# Fitting a nanobody to the strand of an aspartyl protease

A leucine sits midway along an accessible beta strand of an aspartyl protease from Eubacteriales, with glutamates on one side and valines and a tyrosine on the other. Our starting nanobody pairs its CDR3 loop with this strand, backbone to backbone, while CDR2 rests against a nearby helix.

Target sequence: MMVNLTFKHGLLYAEVELENNGKKVLISDVIVDTGAAHSIFLADYLNDLEIDIEENEELVVTYGYGGYANSSLRKRIEKISIGNIQLRDFKIDFGEIDPDERINGLLGLDFLKGAKVLIDLDELKIDMK

Starting nanobody: QVQLVETGGGLVQAGGSLRLSCAASGRNFIIEIMAWFRQAPGTEREFVALILLNGTAIYADSVKGRFVISRDNDKNMAYLQMNSLKSEDTAIYYCGAIAVPPGDRKVTITGNFYWGQGTQVTVSS

The two are predicted to dock like this:
Amino acid sequence: MMVNLTFKHGLLYAEVELENNGKKVLISDVIVDTGAAHSIFLADYLNDLEIDIEENEELVVTYGYGGYANSSLRKRIEKISIGNIQLRDFKIDFGEIDPDERINGLLGLDFLKGAKVLIDLDELKIDMK
Amino acid sequence: QVQLVETGGGLVQAGGSLRLSCAASGRNFIIEIMAWFRQAPGTEREFVALILLNGTAIYADSVKGRFVISRDNDKNMAYLQMNSLKSEDTAIYYCGAIAVPPGDRKVTITGNFYWGQGTQVTVSS
């Protein structure tokens, strides 16, 4: 079943669902980004998912010019999906995204390759191969 | 190395409030995450709240709506405002921090929390 994408501001957007410990959150304004190696969502969504925070955490830190830092927690969740296209037991980042971007996340190659998707740029749709 | 000192624990009646403080000290590090965990007798240490450098706060379900974490990045301080306290909140509260060195590249690390010594909170019925 094909999933509709939205094209705006020169980028492709989708809605993504995350599920963990019986909790689900639907996240709008997620960029479908073949240039991103790893998927990231706003850390605020951890509040919707009942994620365990442990004494040792995998942290991804990105530094900007002038030493400004952004961080994310890399967490394993039970399911990530876009429509009927899903991966289970999947590591994603929950972190800081520049609020001026007005986006809630990036869906990267880790998901897109892992789910073996086809992206139709003419029809603005994504499907499984 | 990062050192953490908690203050503000004590005895409070159910329904009352306390404010915990945590002072972090260290050199040549950015303190990315400050957090509170707690441990009651006979239990494992459990997550309470954390706050990222940009102020994004994450809470355990058991404290949502009652506790508020905040931080003062200039002073490397974190605070936990605990309201509507219940007897189930009785525990030793530990401040934690994950610190990273300053840099100009993307890195992935496994960050261990540095821990304070803890402060006792006791909620009486």
């Amino acid at each position: 079943m094909m999933v509709n994408l939205t094209f705006k501001h020169g980028l492709l957007y989708a809605e993504v669902e995350l599920e963990n410990n019986g909790k689900k959150v639907l996240i709008s304004d997620v960029i479908v980004d073949t240039g991103a190696a790893h998927s990231i969502f706003l850390a605020d969504y951890l509040n919707d998912l009942e994620i365990d925070i442990e004494e040792n955490e995998e942290l991804v830190v990105t530094y900007g010019y002038g030493g400004y830092a952004n961080s994310s927690l890399r967490k394993r969740i039970e399911k990530i999906s876009i429509g009927n296209i899903q991966l289970r037991d999947f590591k994603i980042d929950f972190g800081e995204i520049d609020p001026d971007e007005r986006i809630n996340g990036l869906l990267g190659l880790d998901f897109l390759k892992g789910a073996k998707v086809l992206i139709d740029l003419d029809e603005l749709k994504i499907d499984m191969k | 190395q990062v050192q953490l000192v908690e203050t503000g624990g004590g005895l409070v009646q159910a329904g009352g409030s306390l404010r915990l403080s945590c002072a972090a000290s260290g050199r040549n590090f950015i303190i990315e995450i400050m957090a509170w965990f707690r441990q009651a007798p006979g239990t494992e240490r459990e997550f309470v709240a954390l706050i990222l450098l940009n102020g994004t706060a994450i809470y355990a379900d058991s404290v949502k709506g009652r506790f508020v974490i905040s931080r003062d990045n200039d002073k490397n301080m974190a605070y936990l405002q605990m309201n509507s306290l219940k007897s189930e909140d009785t525990a030793i509260y530990y401040c934690g921090a994950i610190a990273v060195p300053p840099g100009d590249r993307k890195v992935t690390i496994t960050g261990n929390f540095y821990w304070g010594q803890g402060t006792q909170v006791t909620v009486s019925s």

Every structure and binding effect here is computed rather than measured. Each candidate adds mutations to the baseline, the best nanobody so far. Residues are numbered sequentially along each chain, not by an antibody scheme.

## Thr56 to Ile and Gly103 to Tyr

This pair is predicted to bind worse than the start. In CDR2, Thr56 rests on the target's helix at Ala43 and Asp44, while isoleucine keeps only Ala43. In CDR3, the new tyrosine packs against target Tyr63, which glycine only grazed, but the extra contact brings no net benefit.

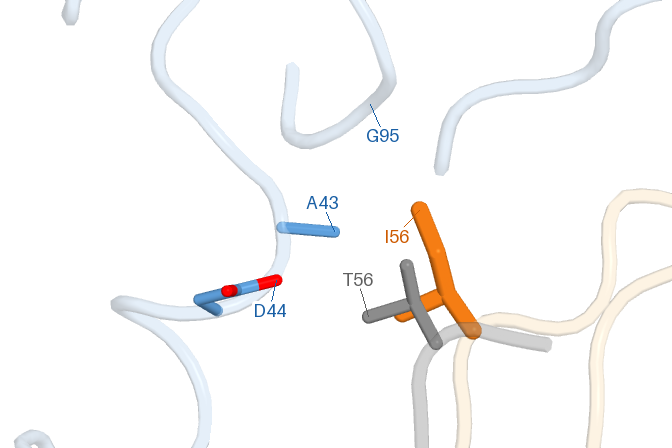
Thr56 to Ile, with the old side chain gray, the new one orange, and target Ala43, Asp44 and Gly95 blue. In every panel, a dashed line is a polar contact in that particular model; the discussion ignores those that don't recur across predictions.

## Arg105 to Trp and Ile109 to Val

Predicted affinity falls with these CDR3 mutations. Trp105 gains packing and a backbone hydrogen bond with target Tyr63. Val109 keeps its backbone bond to target Leu59 but loses isoleucine's packing there, so the shorter side chain may cost more than the tryptophan adds.

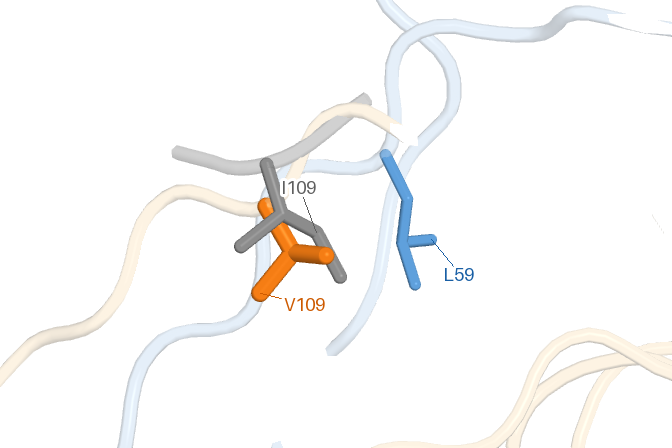
Ile109 to Val beside target Leu59.

## Leu52 to Phe and Asn112 to Asp

The candidate outperforms the start in silico, and both mutations enter the baseline. Leu52 in CDR2 hardly reached the target, whereas phenylalanine lies against its Ala43, Ser71, Ser72, Leu73 and Glu96. Position 112 in CDR3 only brushes target Glu55 and Asn56 either way, so the ring filling spare room is the likelier cause.

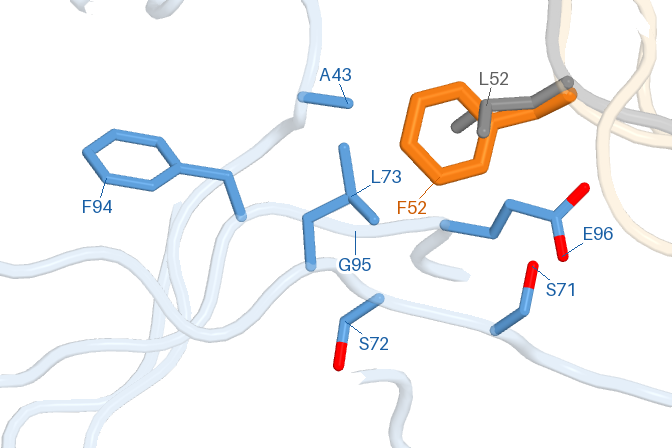
Leu52 to Phe among target Ala43, Ser71, Ser72, Leu73 and Glu96.

## Leu50 to Val and Val100 to Trp

These mutations are expected to reduce affinity sharply. Position 50 in CDR2 still meets target Ile53, and Trp100 in CDR3 only skims target Tyr63, losing valine's faint contacts with Leu59 and Val61. Such small shifts do not explain so large a drop.

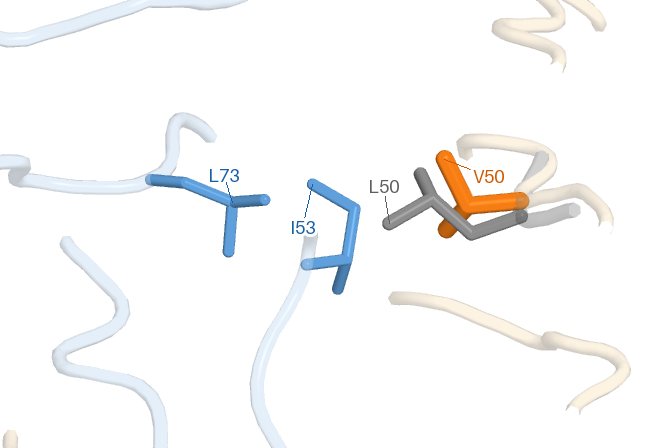
Leu50 to Val near target Ile53 and Leu73.

## Thr56 to Ile and Thr108 to Val

The predicted effect is negative. Ile56 keeps both helix contacts this time, and Val108 in CDR3 sits closer to target Glu58 and Val60, so lost packing is no explanation. Both candidates with Ile56 fall behind, perhaps because threonine's hydroxyl better suits the target's acidic Asp44.

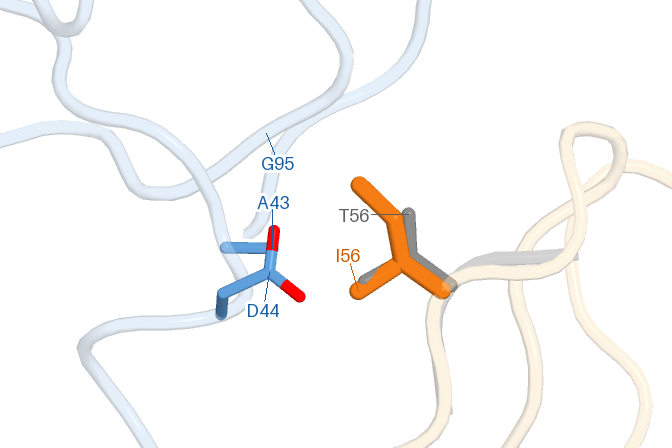
Thr56 to Ile beside target Ala43, Asp44 and Gly95.

## Asn54 to Asp and Thr110 to Asn

Predicted affinity is about unchanged, and the baseline stays. Asp54 in CDR2 preserves the packing and backbone hydrogen bond with target Glu96, although it brings two negative charges together. Position 110 in CDR3 has only glancing contact with the strand, before and after.

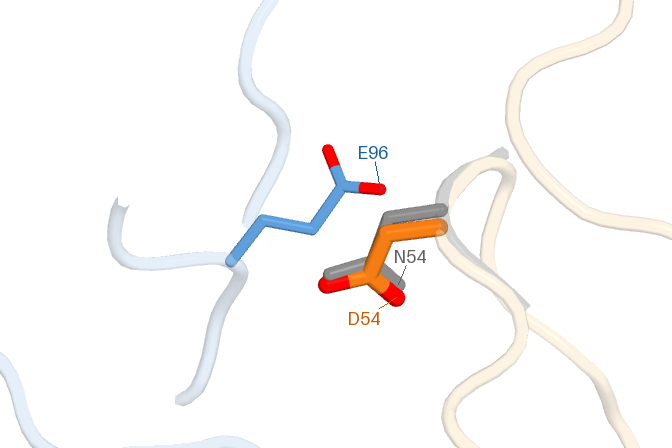
Asn54 to Asp next to target Glu96.

## Glu32 to Ser and Asp104 to Trp

This candidate underperforms in silico. Serine removes a negative charge in CDR1 near target Glu96, but gives up glutamate's packing against target Leu59, Val61 and Ser71. Binder Leu50 also loses its hold on target Ile53. Trp104 in CDR3 settles onto target Tyr63, apparently without making up the difference.

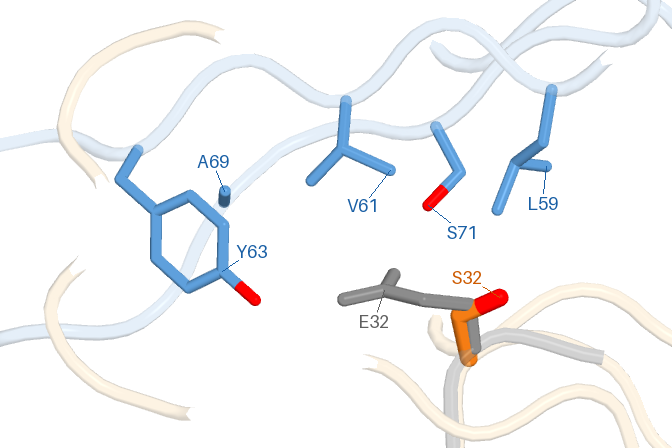
Glu32 to Ser facing target Leu59, Val61 and Ser71.

## Phe52 to Tyr and Ile109 to Ser

With these two hydroxyls added, the nanobody is predicted to bind worse. Tyr52 hydrogen-bonds to the backbone of target Phe94 and gains Gly95, but leaves Ser71 and Ser72. Ser109 loses both packing and backbone pairing with target Leu59, plausibly because serine is less hydrophobic and less suited to strands than isoleucine.

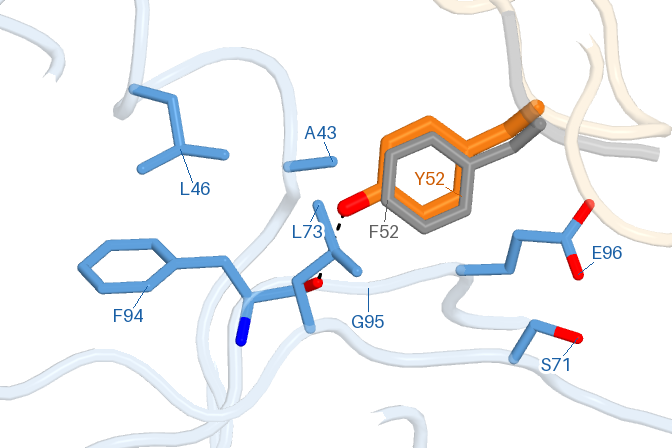
Phe52 to Tyr among target Ala43, Leu73, Phe94, Gly95 and Glu96.

## Ile109 to Lys and Thr110 to Lys

The two lysines are expected to reduce affinity. Despite the acidic surface nearby, neither forms a salt bridge. Lys109 retains the backbone bond to target Leu59 without the packing, Lys110 stays peripheral, and binder Gly111 loses its backbone bond to target Glu57.

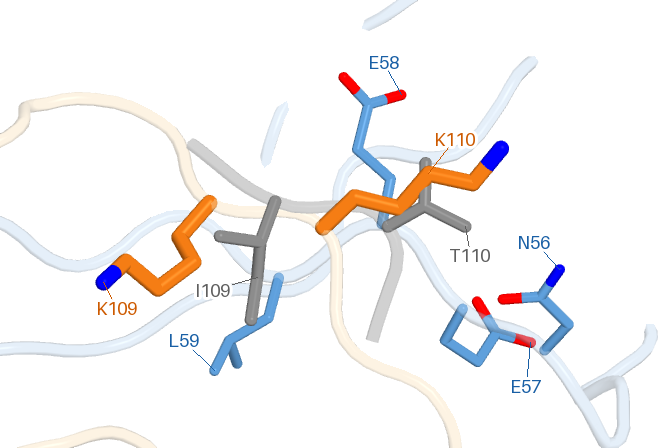
Ile109 to Lys and Thr110 to Lys along target Asn56, Glu57, Glu58 and Leu59.

## Phe52 to Arg and Val107 to Ile

The predicted effect is strongly negative. The nanobody cannot be placed reliably on the target, so there are no new contacts to read. Phe52 had occupied a partly hydrophobic patch, and Val107 in CDR3 had paired with target Val61. A charged arginine may suit that patch poorly, but this is conjecture.

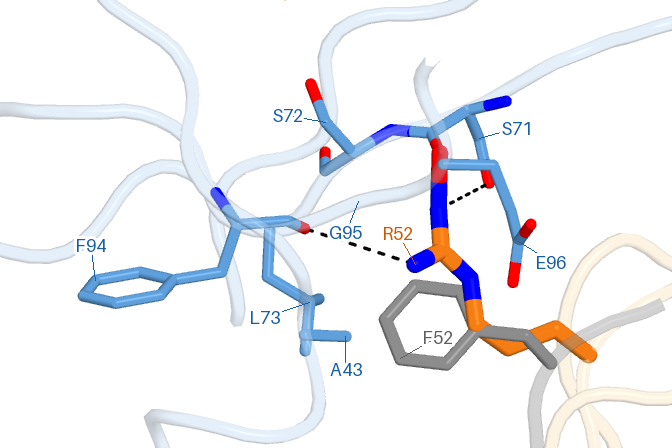
Phe52 to Arg, shown with target Ala43, Ser71, Leu73 and Glu96.

## Tyr59 to His and Gly111 to Phe

Here predicted affinity falls. His59 in CDR2 maintains the backbone hydrogen bond to target Asn47. In CDR3, Phe111 reaches target Leu59 but forfeits glycine's backbone bond to Glu57, suggesting that a large ring disturbs the strand pairing.

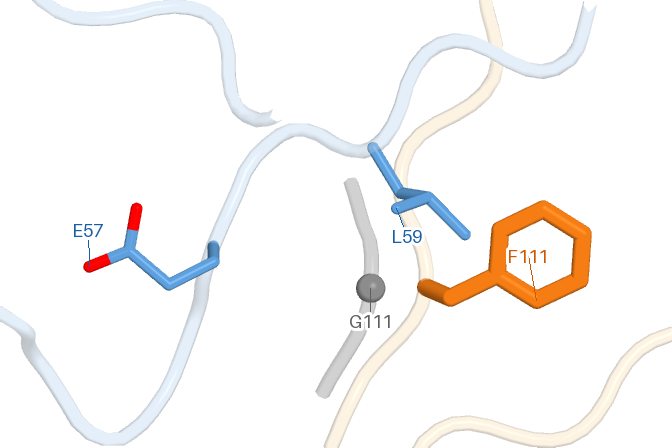
Gly111 to Phe beside target Glu57 and Leu59.

## Asn54 to Leu and Phe113 to Thr

In silico, the pair underperforms the baseline. Leu54 holds the same contacts with target Glu96 as asparagine. Thr113 in CDR3 loses phenylalanine's packing and backbone bond with target Glu55, and binder Val107 loses its bond to target Val61. The ring may help keep the whole loop aligned.

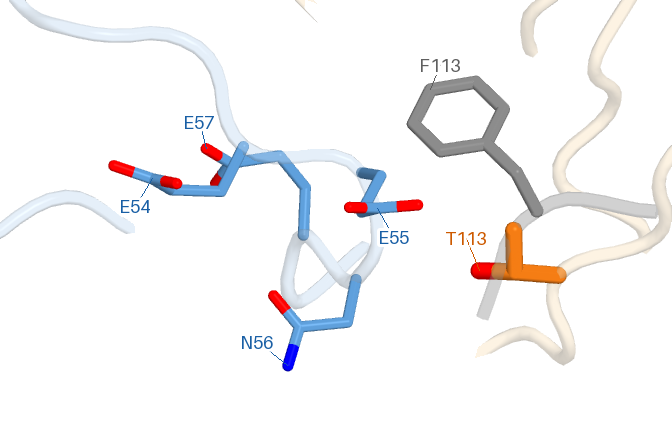
Phe113 to Thr near target Glu54, Glu55, Asn56 and Glu57.

## Glu32 to Leu and Val107 to Thr

Predicted affinity rises, and both mutations are carried forward. Leu32 still packs against target Val61 and Ser71, though no longer Leu59, and removes the like charge near Glu96. Thr107 preserves the backbone bond to target Val61, while binder Ile98 takes over from Ile109 in packing against target Leu59. Serine at 32 also removed the charge, so leucine's advantage may be doing so while still filling the space.

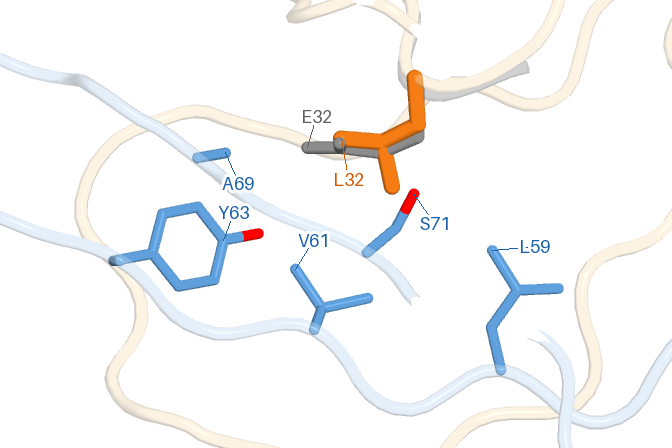
Glu32 to Leu facing target Leu59, Val61, Ala69 and Ser71.

## Ile58 to Tyr and Tyr59 to Phe

The predicted effect of these CDR2 mutations is roughly neutral, so neither is kept. Tyr58 retains contact with target Leu46 and Asn47, adds Ile53, and hydrogen-bonds to the backbones of Leu49 and Ile51. Phe59 keeps the backbone bond to target Asn47. Why the added contacts bring no gain is unclear.

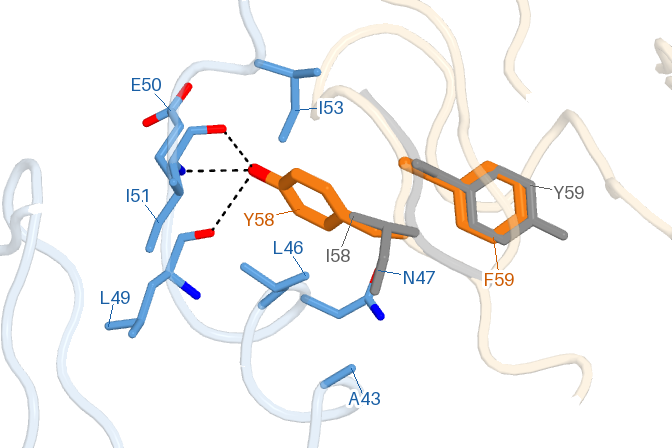
Ile58 to Tyr and Tyr59 to Phe near target Leu46, Asn47, Leu49, Ile51 and Ile53.

## Thr110 to Asn and Gly111 to Ala

This pair is expected to enhance affinity and joins the baseline. Ala111 keeps the pairing with target Glu57 and adds a backbone hydrogen bond to Asn56. Asn110 gives up threonine's packing on target Asn56, and binder Asp112 now packs and hydrogen-bonds there. Alanine may steady a flexible backbone without phenylalanine's bulk, though its effect is not isolated.

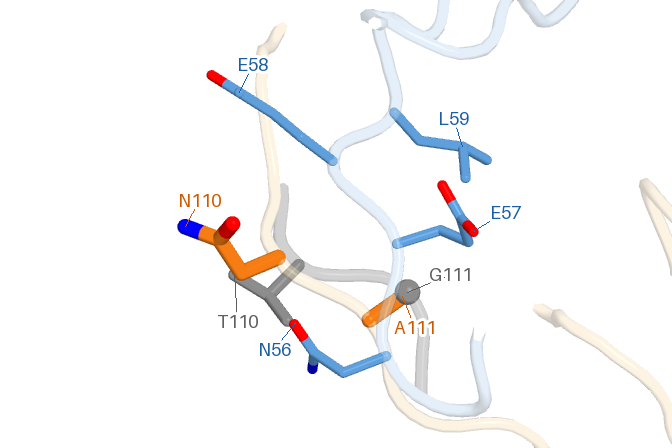
Thr110 to Asn and Gly111 to Ala along target Asn56, Glu57, Glu58 and Leu59.

## Leu50 to His and Ala57 to Val

The candidate is predicted to bind far worse. His50 touches target Leu73 as well as Ile53, and Val57 in CDR2 keeps its backbone bond to target Asn47. Elsewhere, binder Ile33, Thr56 and Lys64 each lose a contact, with target Leu73, Asp44 and Asn47 respectively. A polar ring between hydrophobic residues may unsettle this face.

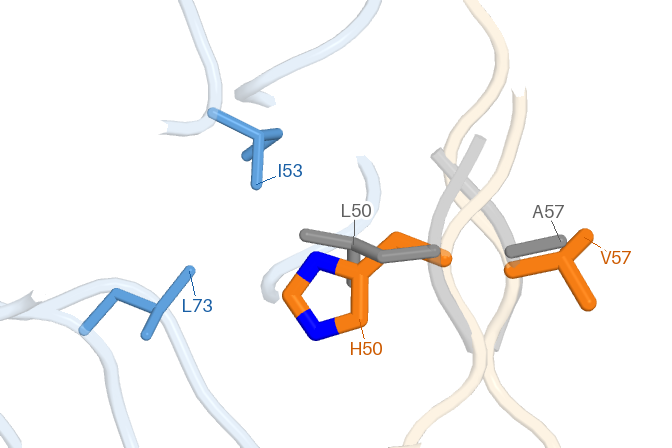
Leu50 to His and Ala57 to Val, with target Ile53 and Leu73.

## Leu50 to Tyr and Ile58 to Tyr

Predicted affinity falls steeply. Tyr50 still meets target Ile53, but position 58 shifts from target Leu46 and Asn47 to Ala43 and Asp44, hydrogen-bonding to the latter. Binder Thr56 and Ala57 lose their helix contacts. Since Tyr58 was tolerated earlier, crowding at position 50 is the likelier cause.

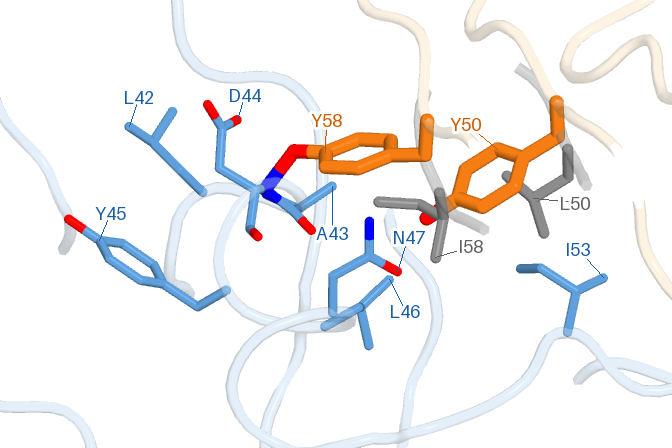
Leu50 to Tyr and Ile58 to Tyr near target Ala43, Asp44, Leu46, Asn47 and Ile53.

## What this target wants from a binder

The best design combines Glu32 to Leu, Leu52 to Phe, Val107 to Thr, Thr110 to Asn, Gly111 to Ala and Asn112 to Asp. It is predicted to bind far better than the start, with a confidently modelled interface.

Final nanobody: QVQLVETGGGLVQAGGSLRLSCAASGRNFIILIMAWFRQAPGTEREFVALIFLNGTAIYADSVKGRFVISRDNDKNMAYLQMNSLKSEDTAIYYCGAIAVPPGDRKTTINADFYWGQGTQVTVSS

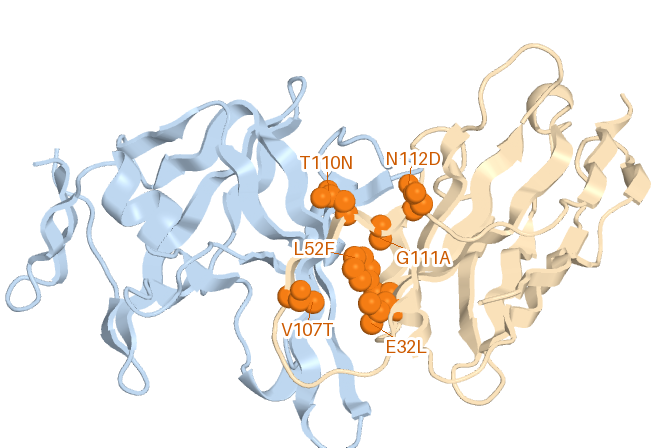
The final complex, with the target pale blue, the binder pale orange, and side chains that differ from the start as orange spheres.

Because mutations come in pairs, lessons about single positions are inferences. The predictions favor an intact CDR3 strand, with binder positions 107, 109, 111 and 113 pairing with target Val61, Leu59, Glu57 and Glu55. The preferred side chains are beta-branched at 107, isoleucine at 109, a small alanine at 111 and phenylalanine at 113.

Beside the strand, they favor hydrophobic residues of matching size: Leu32 against target Val61 and Ser71, Phe52 against target Ala43 and Leu73, and Leu50 against target Ile53. Every candidate replacing Leu50, whether with something smaller, larger or more polar, fares far worse in silico. At the helix, they favor keeping binder Thr56 and the CDR2 backbone bonds to target Asn47.

The predictions give no support for adding aromatics to CDR3 just to reach target Tyr63, or for trading hydrophobic packing at binder positions 52 and 109 for positive charge, however acidic the target looks.